Molecular recognition of a dienelactone hydrolase family protein by a minibinder

The target was a dienelactone hydrolase family protein from Actinomycetes, possibly a single domain of it.

Target sequence: MPNIIDVVTTPDGTCTVHLFTPDGPESQVPWPAVVMYPDAGGVRDTFEQMAAKLAGFGYAVLLPDVYYRTADWAPFDMATVFSDPKERGRLFSMIGSVTPDRMAADAGAFFDYLAARPEVAGERFGVCGYCMGGRTSLMVAGRLPDRVAAAAS

Starting binder sequence: DDFEFEDDDGDYVYYYYDDDDDDYYYYFVMVGNVVLLVNISKSDASDEAVKAALKPAKKFARHVQLLV

In silico complex, binder last:
Amino acid sequence: MPNIIDVVTTPDGTCTVHLFTPDGPESQVPWPAVVMYPDAGGVRDTFEQMAAKLAGFGYAVLLPDVYYRTADWAPFDMATVFSDPKERGRLFSMIGSVTPDRMAADAGAFFDYLAARPEVAGERFGVCGYCMGGRTSLMVAGRLPDRVAAAAS
Amino acid sequence: DDFEFEDDDGDYVYYYYDDDDDDYYYYFVMVGNVVLLVNISKSDASDEAVKAALKPAKKFARHVQLLV
């Protein structure tokens, strides 16, 4: 699946995003669009693969680095993070930085970015996520009901 | 205020609204293990509008269900 790396300007800075789009012979521009929120481990190969798979069903999928307020944050090893006190502490610090107010403000910027793209359909978008990302998705839908058509958690 | 009904597909739909805060009804549906939420403006809400919103939303939820 195509993977475009871009930046979105938010009230708090510039957020790196990945955009995954359909590319099969049945792809129909314009596409419905979805913001996919990662779990506590943040953006990584697992979520890039999931975003690409969802895009394969016909969606433009935006996968934001929700941890962008921490410049150059180091990836977590999710298999061992809870067993290492330093890494566990770093993980919970990152989780604590993802507040409802921050995520709602960021989401407005993500939706503005999607709405500006000619290949993206409409003014209301999907959101989805797993674990922490699932809670973020439902919170965003509640805070921005005029921007969210559906939330899947 | 909480309400519930069974839709045309046999799925159980729970909905509520907040009199104080916004102009939306919030519809919740379980699609497999996925919790689906759909927002519909109170001014646009009709049986037809709800059906029209739920159909593509359930399809989206089924696609999300398949990602694992």
């Amino acid at each position: 699946m195509p993977n475009i790396i871009d930046v979105v300007t938010t009230p708090d800075g510039t957020c790196t995003v990945h955009l995954f789009t359909p590319d099969g012979p049945e792809s129909q521009v314009p596409w419905p669009a979805v913001v996919m929120y990662p779990d506590a481990g943040g953006v990584r190969d697992t979520f890039e693969q999931m975003a690409a798979k969802l895009a394969g069903f016909g969606y433009a999928v935006l996968l934001p680095d929700v941890y962008y307020r921490t410049a150059d944050w180091a990836p977590f090893d999710m298999a061992t993070v809870f067993s290492d006190p330093k890494e566990r502490g770093r993980l919970f610090s990152m989780i604590g930085s993802v507040t409802p107010d921050r995520m709602a403000a960021d989401a407005g910027a993500f939706f503005d970015y999607l709405a500006a793209r000619p290949e993206v359909a409409g003014e209301r978008f999907g959101v989805c996520g797993y674990c922490m990302g699932g809670r973020t998705s439902l919170m965003v839908a509640g805070r921005l009901p005029d921007r969210v058509a559906a939330a899947a958690s | 205020d909480d309400f519930e009904f069974e839709d045309d597909d046999g799925d159980y739909v729970y909905y509520y609204y907040d009199d104080d805060d916004d102009d939306y009804y919030y519809y919740f549906v379980m699609v497999g293990n996925v919790v689906l939420l759909v927002n519909i403006s109170k001014s646009d809400a009709s049986d037809e509008a709800v059906k029209a919103a739920l159909k593509p939303a359930k399809k989206f939820a089924r696609h999300v269900q398949l990602l694992v």

All structures and outcomes here were computed, and none was checked by experiment.

The first round mutated the binder from L to T at position 37, F to A at 60, H to Y at 63 and L to F at 66. The modelled interface deteriorated sharply, leaving no reliable pose. In the parent, strand residue L37 had packed against target L138 and A141, while helix residue F60 lay against target V34, Y59, G126, A150 and A152. Shrinking both probably removed important hydrophobic burial.

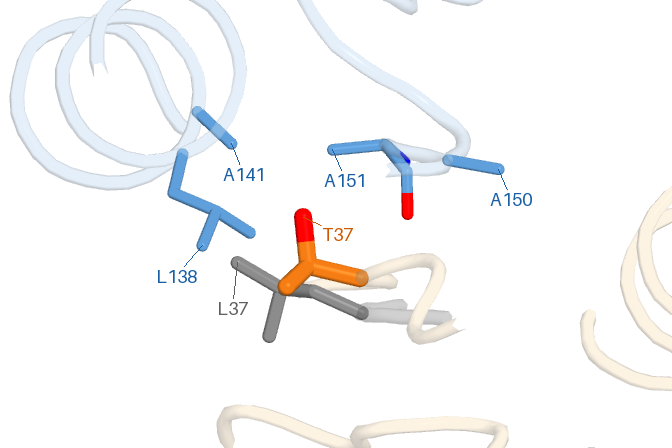
L to T at 37, overlaid on the parent's pose, with the old side chain gray, the new orange, and target L138, A141, A150 and A151 blue. Dashes in these pictures mark polar contacts in a single prediction; only those that persist from model to model count as bonds in the text.

Next came Y to Q at position 24, Y to N at 26, N to F at 39 and F to Y at 60. The modelled interaction became much weaker, and the binder's placement uncertain. Binder N39 had hydrogen-bonded to the backbone of target A141 and V148, which a phenyl side chain cannot do, and binder Y24 had rested on target P145 and D146.

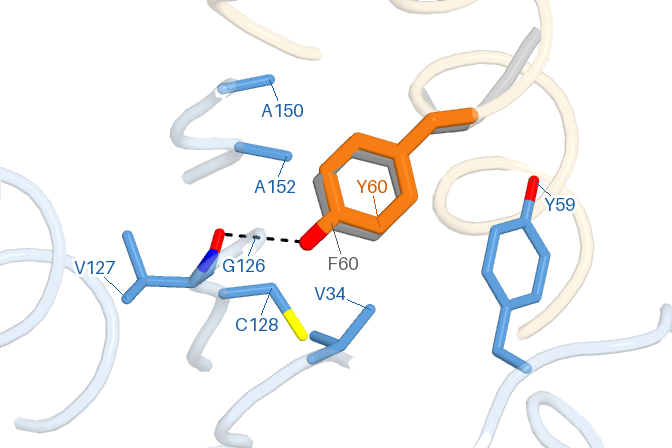
F to Y at 60, with target V34, Y59, G126, A150 and A152.

Round three combined Y to V at position 24, L to R at 36, N to Q at 39 and F to Y at 60. Again the modelled interface deteriorated severely, without a dependable pose. Glutamine retained the amide of binder N39 but extended its reach, and tyrosine brought a hydroxyl to a largely nonpolar patch. Either could have been a poor fit.

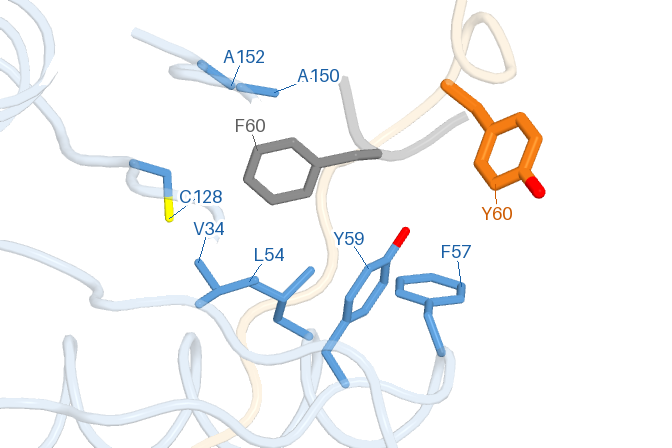
F to Y at 60, overlaid on the parent's pose, with target V34, F57, Y59 and A152.

With Y to M at position 24, L to F at 66 and L to Y at 67, the modelled interaction got weaker. No pose could be trusted. Binder L66 and L67 had met the target helix bearing K53, L54 and F57, where two aromatic rings may have been hard to accommodate.

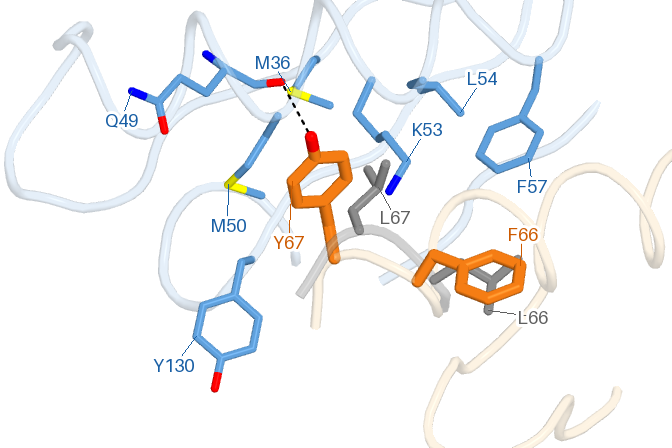
L to Y at 67 and L to F at 66, with target M50, K53, L54 and F57.

Round five introduced Y to Q at position 26, N to D at 39, A to V at 57 and L to Q at 67. The modelled interface deteriorated greatly and had no settled geometry. Aspartate resembles asparagine in shape, but its charged side chain cannot donate hydrogen bonds to backbone carbonyls, a plausible problem beside target A141 and V148.

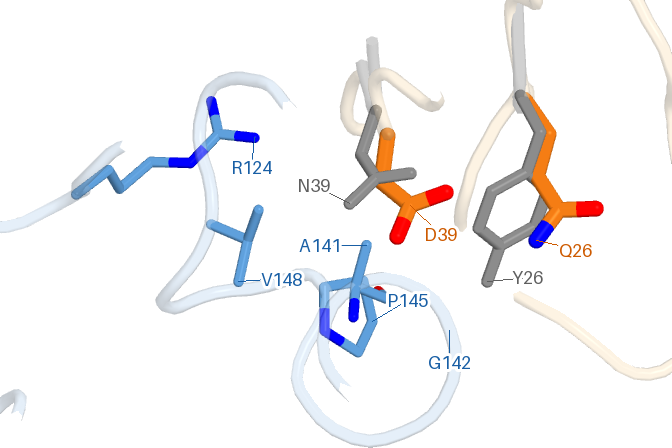
N to D at 39 and Y to Q at 26, overlaid on the parent's pose, with target R124, A141, P145 and V148.

Y to I at position 24, N to W at 39 and F to M at 60 made the modelled interaction far weaker. With the pose unresolved, only the old contacts offered clues: two rings that had lain against the target were gone, and a bulky indole replaced a compact hydrogen-bonding group.

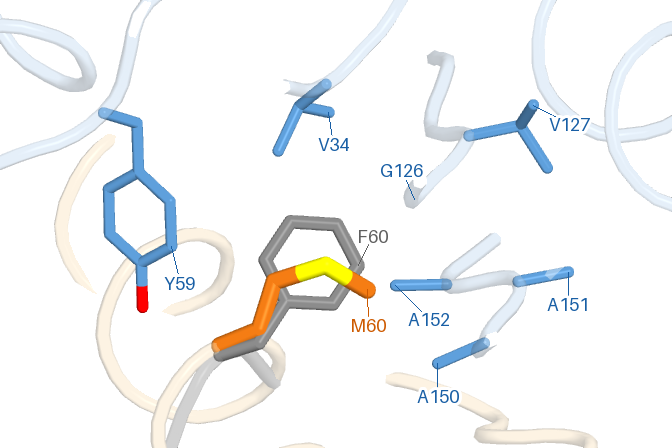
F to M at 60, with target V34, Y59, G126, A150 and A152.

Round seven changed the binder's helix: K to R at position 59, H to K at 63, V to I at 64 and L to A at 66. The modelled interface deteriorated. Binder K63 still touched target F57 but lacked histidine's packing and hydrogen bond with target Y59. Binder I64 reached target L54 but lost the backbone hydrogen bond to target Y130, and binder A66 only grazed target K53. These losses apparently outweighed the gain.

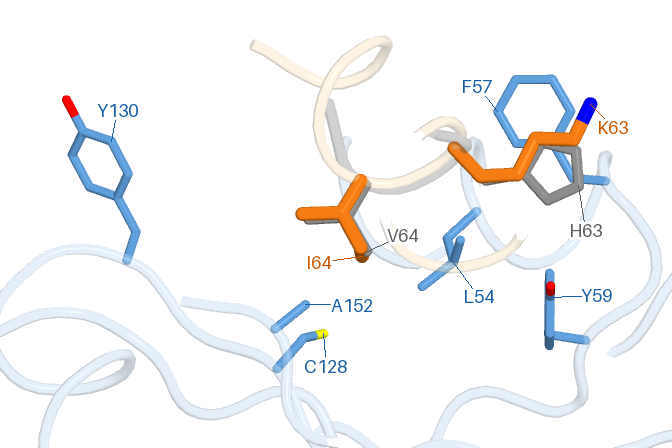
V to I at 64 and H to K at 63, with target L54, F57, Y59 and Y130.

After N to I at position 39, A to I at 61 and L to E at 67, the modelled interaction was much weaker. No credible pose emerged. Isoleucine could not reproduce the side-chain hydrogen bonds of binder N39, and glutamate put a charge where leucine had met target L54.

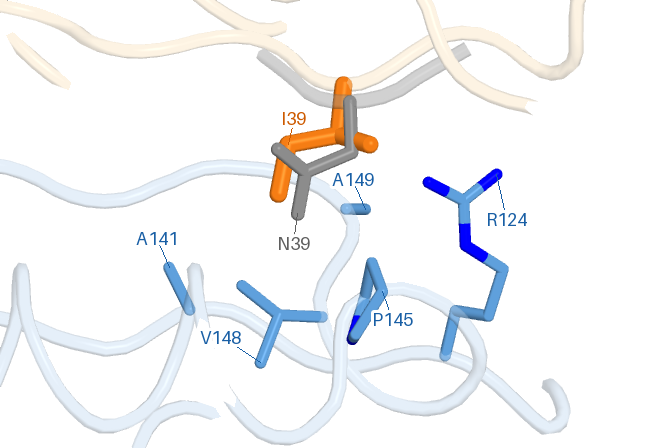
N to I at 39, with target R124, A141, P145 and V148.

Round nine brought D to T at position 22, V to M at 34 and V to T at 35. The modelled interface improved, and this variant became the parent. Binder M34 still packed on target A152, T35 kept the backbone pairing with target S153, and loop residue T22 made no lasting contact. Elsewhere, binder N39 gained a backbone hydrogen bond with target A149, and binder F60 reached target V127. The strand may have seated better, though no single mutation could be credited.

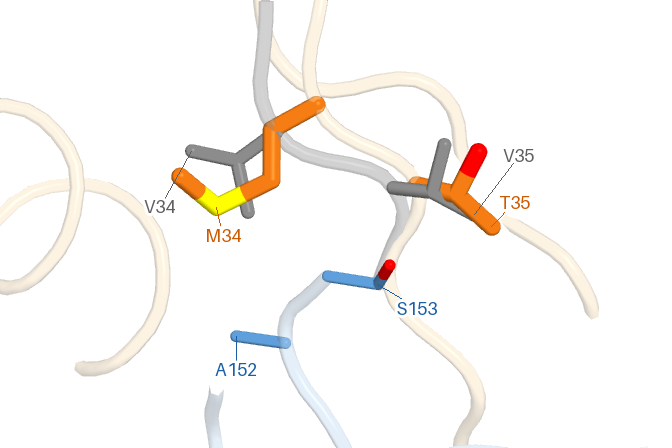
V to T at 35 and V to M at 34, with target A152 and S153.

Y to T at position 26, V to I at 38, I to V at 40 and V to Q at 68 strengthened the modelled interaction, and all were carried forward. Binder T26 gave up tyrosine's contact with target P145, while binder Y24 gained one with target R124. Binder I38 and V40 stayed peripheral, and Q68 packed on target Y130 as valine had. The contacts did not clearly explain the gain.

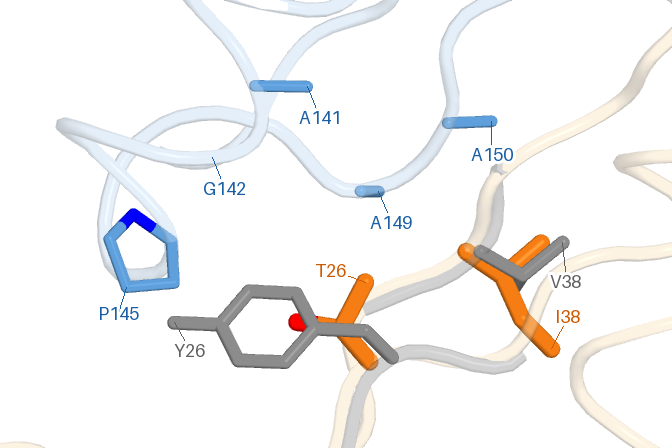
Y to T at 26 and V to I at 38, with target P145, A149 and A150.

Round eleven tried N to I at position 39, K to I at 59 and H to I at 63. The modelled interface deteriorated drastically, and the pose became unreliable. Binder K59 had hardly met the target, so the likelier causes were the lost polar side chains of N39 and H63.

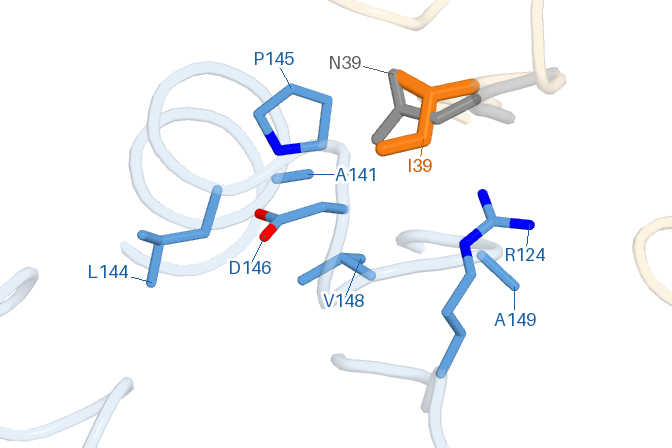
N to I at 39, overlaid on the parent's pose, with target R124, A141, V148 and A149.

The next variant carried I to V at position 38, N to L at 39, F to W at 60 and V to I at 64. Its modelled interaction was weaker. Binder L39 kept its main-chain bonds to target R124 and A149 but lost the side-chain bonds to target A141 and V148. Binder W60 spread onto target C128 and A151, while I64 lost target A152 and Y130. Broader aromatic contact did not appear to compensate.

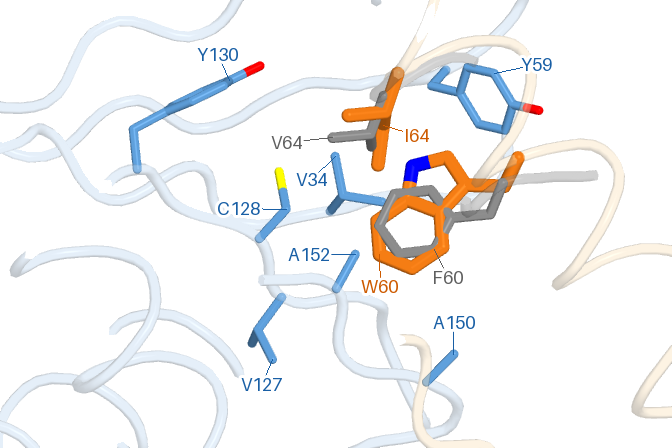
F to W at 60 and V to I at 64, with target Y59, C128, Y130 and A152.

Under L to Q at position 37, F to Y at 60, H to A at 63 and L to Y at 67, the modelled interface deteriorated steeply. The binder had no well-defined placement. Three hydrophobic contact residues had acquired polar groups, and alanine could not supply histidine's hydrogen bond to target Y59.

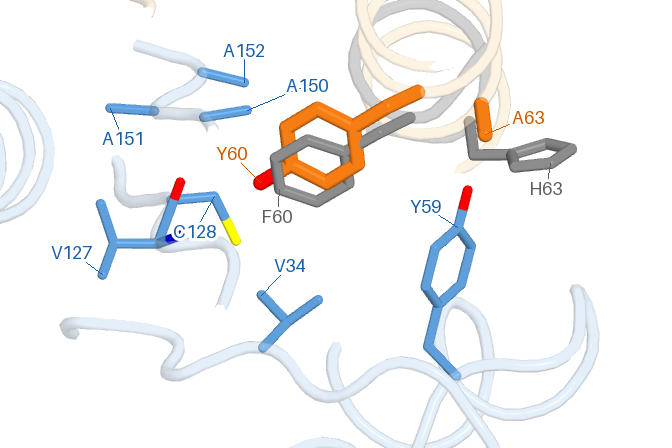
F to Y at 60 and H to A at 63, overlaid on the parent's pose, with target V34, Y59, A150 and A152.

Round fourteen made E to A at position 4, Y to P at 12, Y to D at 17 and L to A at 66. The modelled interaction got stronger, giving a new parent. The first three positions had no persistent target contact. Unlike in round seven, binder A66 preserved the backbone hydrogen bond to target K53 and the packing on target F57. Leucine was thus dispensable here, but the contacts left the improvement unexplained.

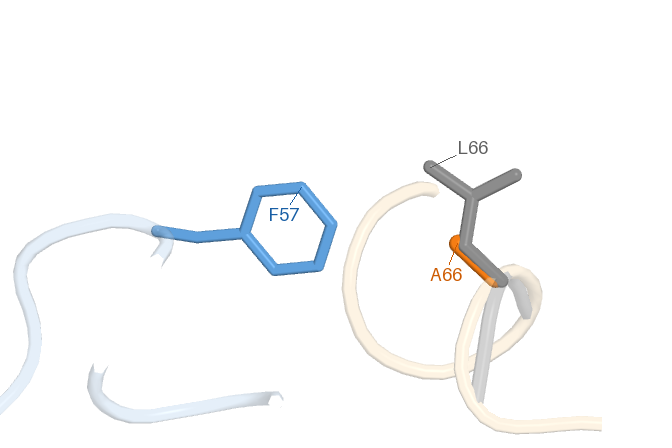
L to A at 66, with target F57.

Y to L at position 24, M to Y at 34, N to L at 39 and F to L at 60 left the modelled interaction far weaker. Binder L60 retained only target V34 and Y59, suggesting that leucine could not span the patch covered by phenylalanine. Binder L39 lost its bonds to target A141, V148 and A149, L24 lost target D146, and V64 slipped off target A152. Binder Y34 matched methionine's contacts.

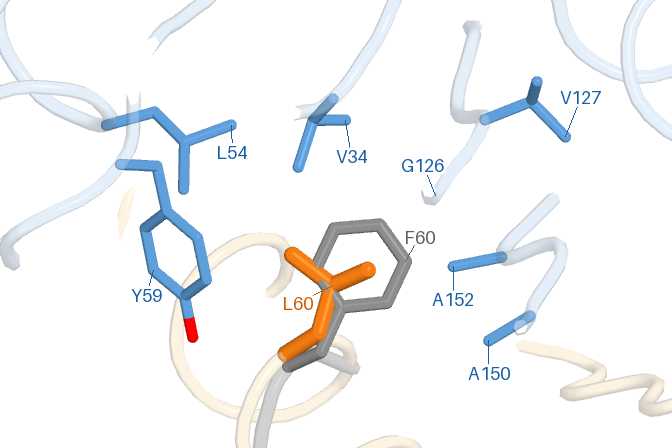
F to L at 60, with target V34, Y59, G126, A150 and A152.

Round sixteen combined L to F at position 36, L to F at 37, A to L at 57 and L to P at 67. The modelled interface deteriorated greatly, with no convincing pose. Larger side chains may have crowded target A150 and A151, and proline may have distorted the helix end that met target M50, K53 and L54.

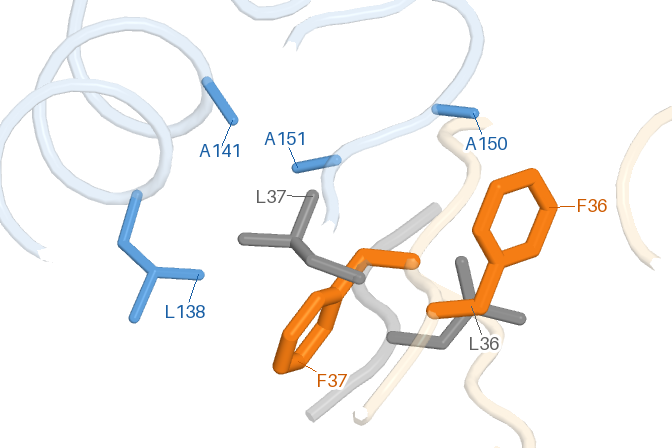
L to F at 37 and at 36, with target L138, A141, A150 and A151.

With M to V at position 34, L to I at 36, V to A at 40 and L to M at 67, the modelled interaction weakened. Binder M67 additionally reached target M36, and I36 packed on target A152. However, binder V34 lost target S153, N39 lost its bonds to target V148 and A149, and V64 lost target L54. Looser strand pairing may have cost more than the new packing supplied.

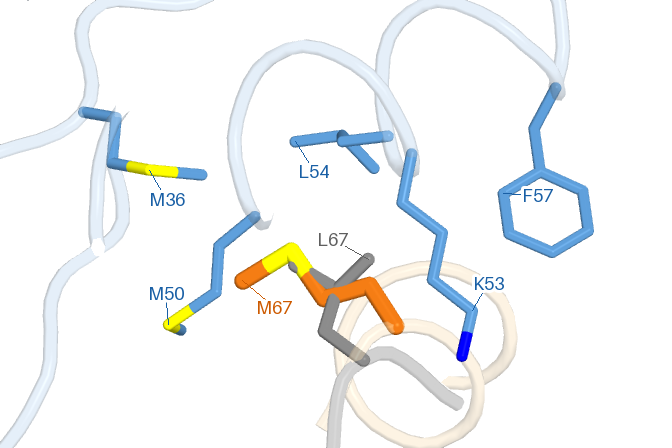
L to M at 67, with target M36, M50, K53 and L54.

Round eighteen introduced M to I at position 34, L to F at 36, I to Y at 38 and N to D at 39. The modelled interface deteriorated sharply and yielded no trustworthy pose. Aspartate again removed the side-chain donor of binder N39, while two new rings beside target A150 may have obstructed the strand.

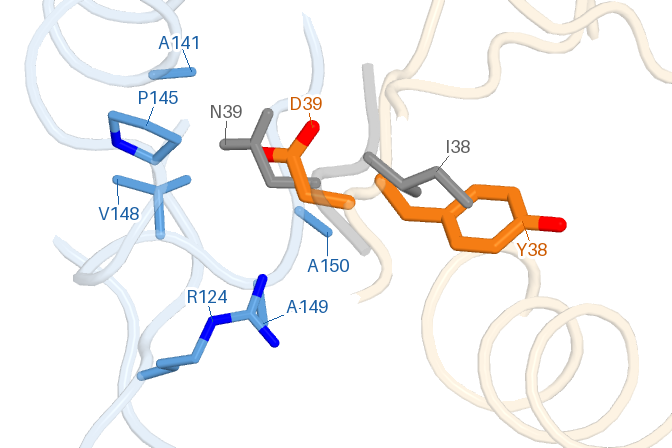
N to D at 39 and I to Y at 38, overlaid on the parent's pose, with target A141, V148, A149 and A150.

The best design came from round fourteen and included the mutations of rounds nine and ten. Its modelled interface was far better than the starting one and was predicted with confidence.

Final binder sequence: DDFAFEDDDGDPVYYYDDDDDTDYYTYFVMVGNMTLLINVSKSDASDEAVKAALKPAKKFARHVQALQ

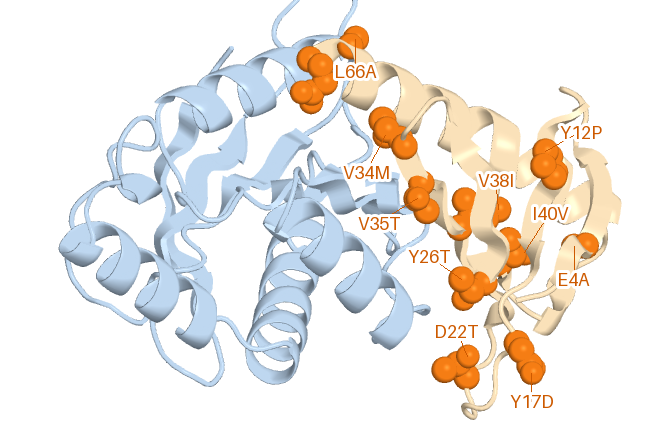
The final complex, with the target pale blue, the binder pale orange and side chains differing from the start as orange spheres.

The predictions favored a binder strand whose backbone at positions 35, 37 and 39 paired with target S153, A151 and A149. Along it they favored methionine at 34 against target A152 and S153, leucine at 37 against target L138 and A141, and asparagine at 39 bonding to the backbone of target A141 and V148. On the neighboring strand, binder Y24 covered target P145 and D146.

In the binder's helix, they favored phenylalanine at 60 across the patch around target V34, Y59 and A152, histidine at 63 bonding to target Y59, valine at 64 against target C128, and leucine at 67 against target M50, K53 and L54. Alanine sufficed at 66. Every variant that replaced binder Y24, L37, N39, F60, H63, V64 or L67 fared worse, although always alongside other mutations. The predictions therefore argued against losing the amide at 39, resizing the ring at 60, or putting polar or bulkier groups at 37 and 67.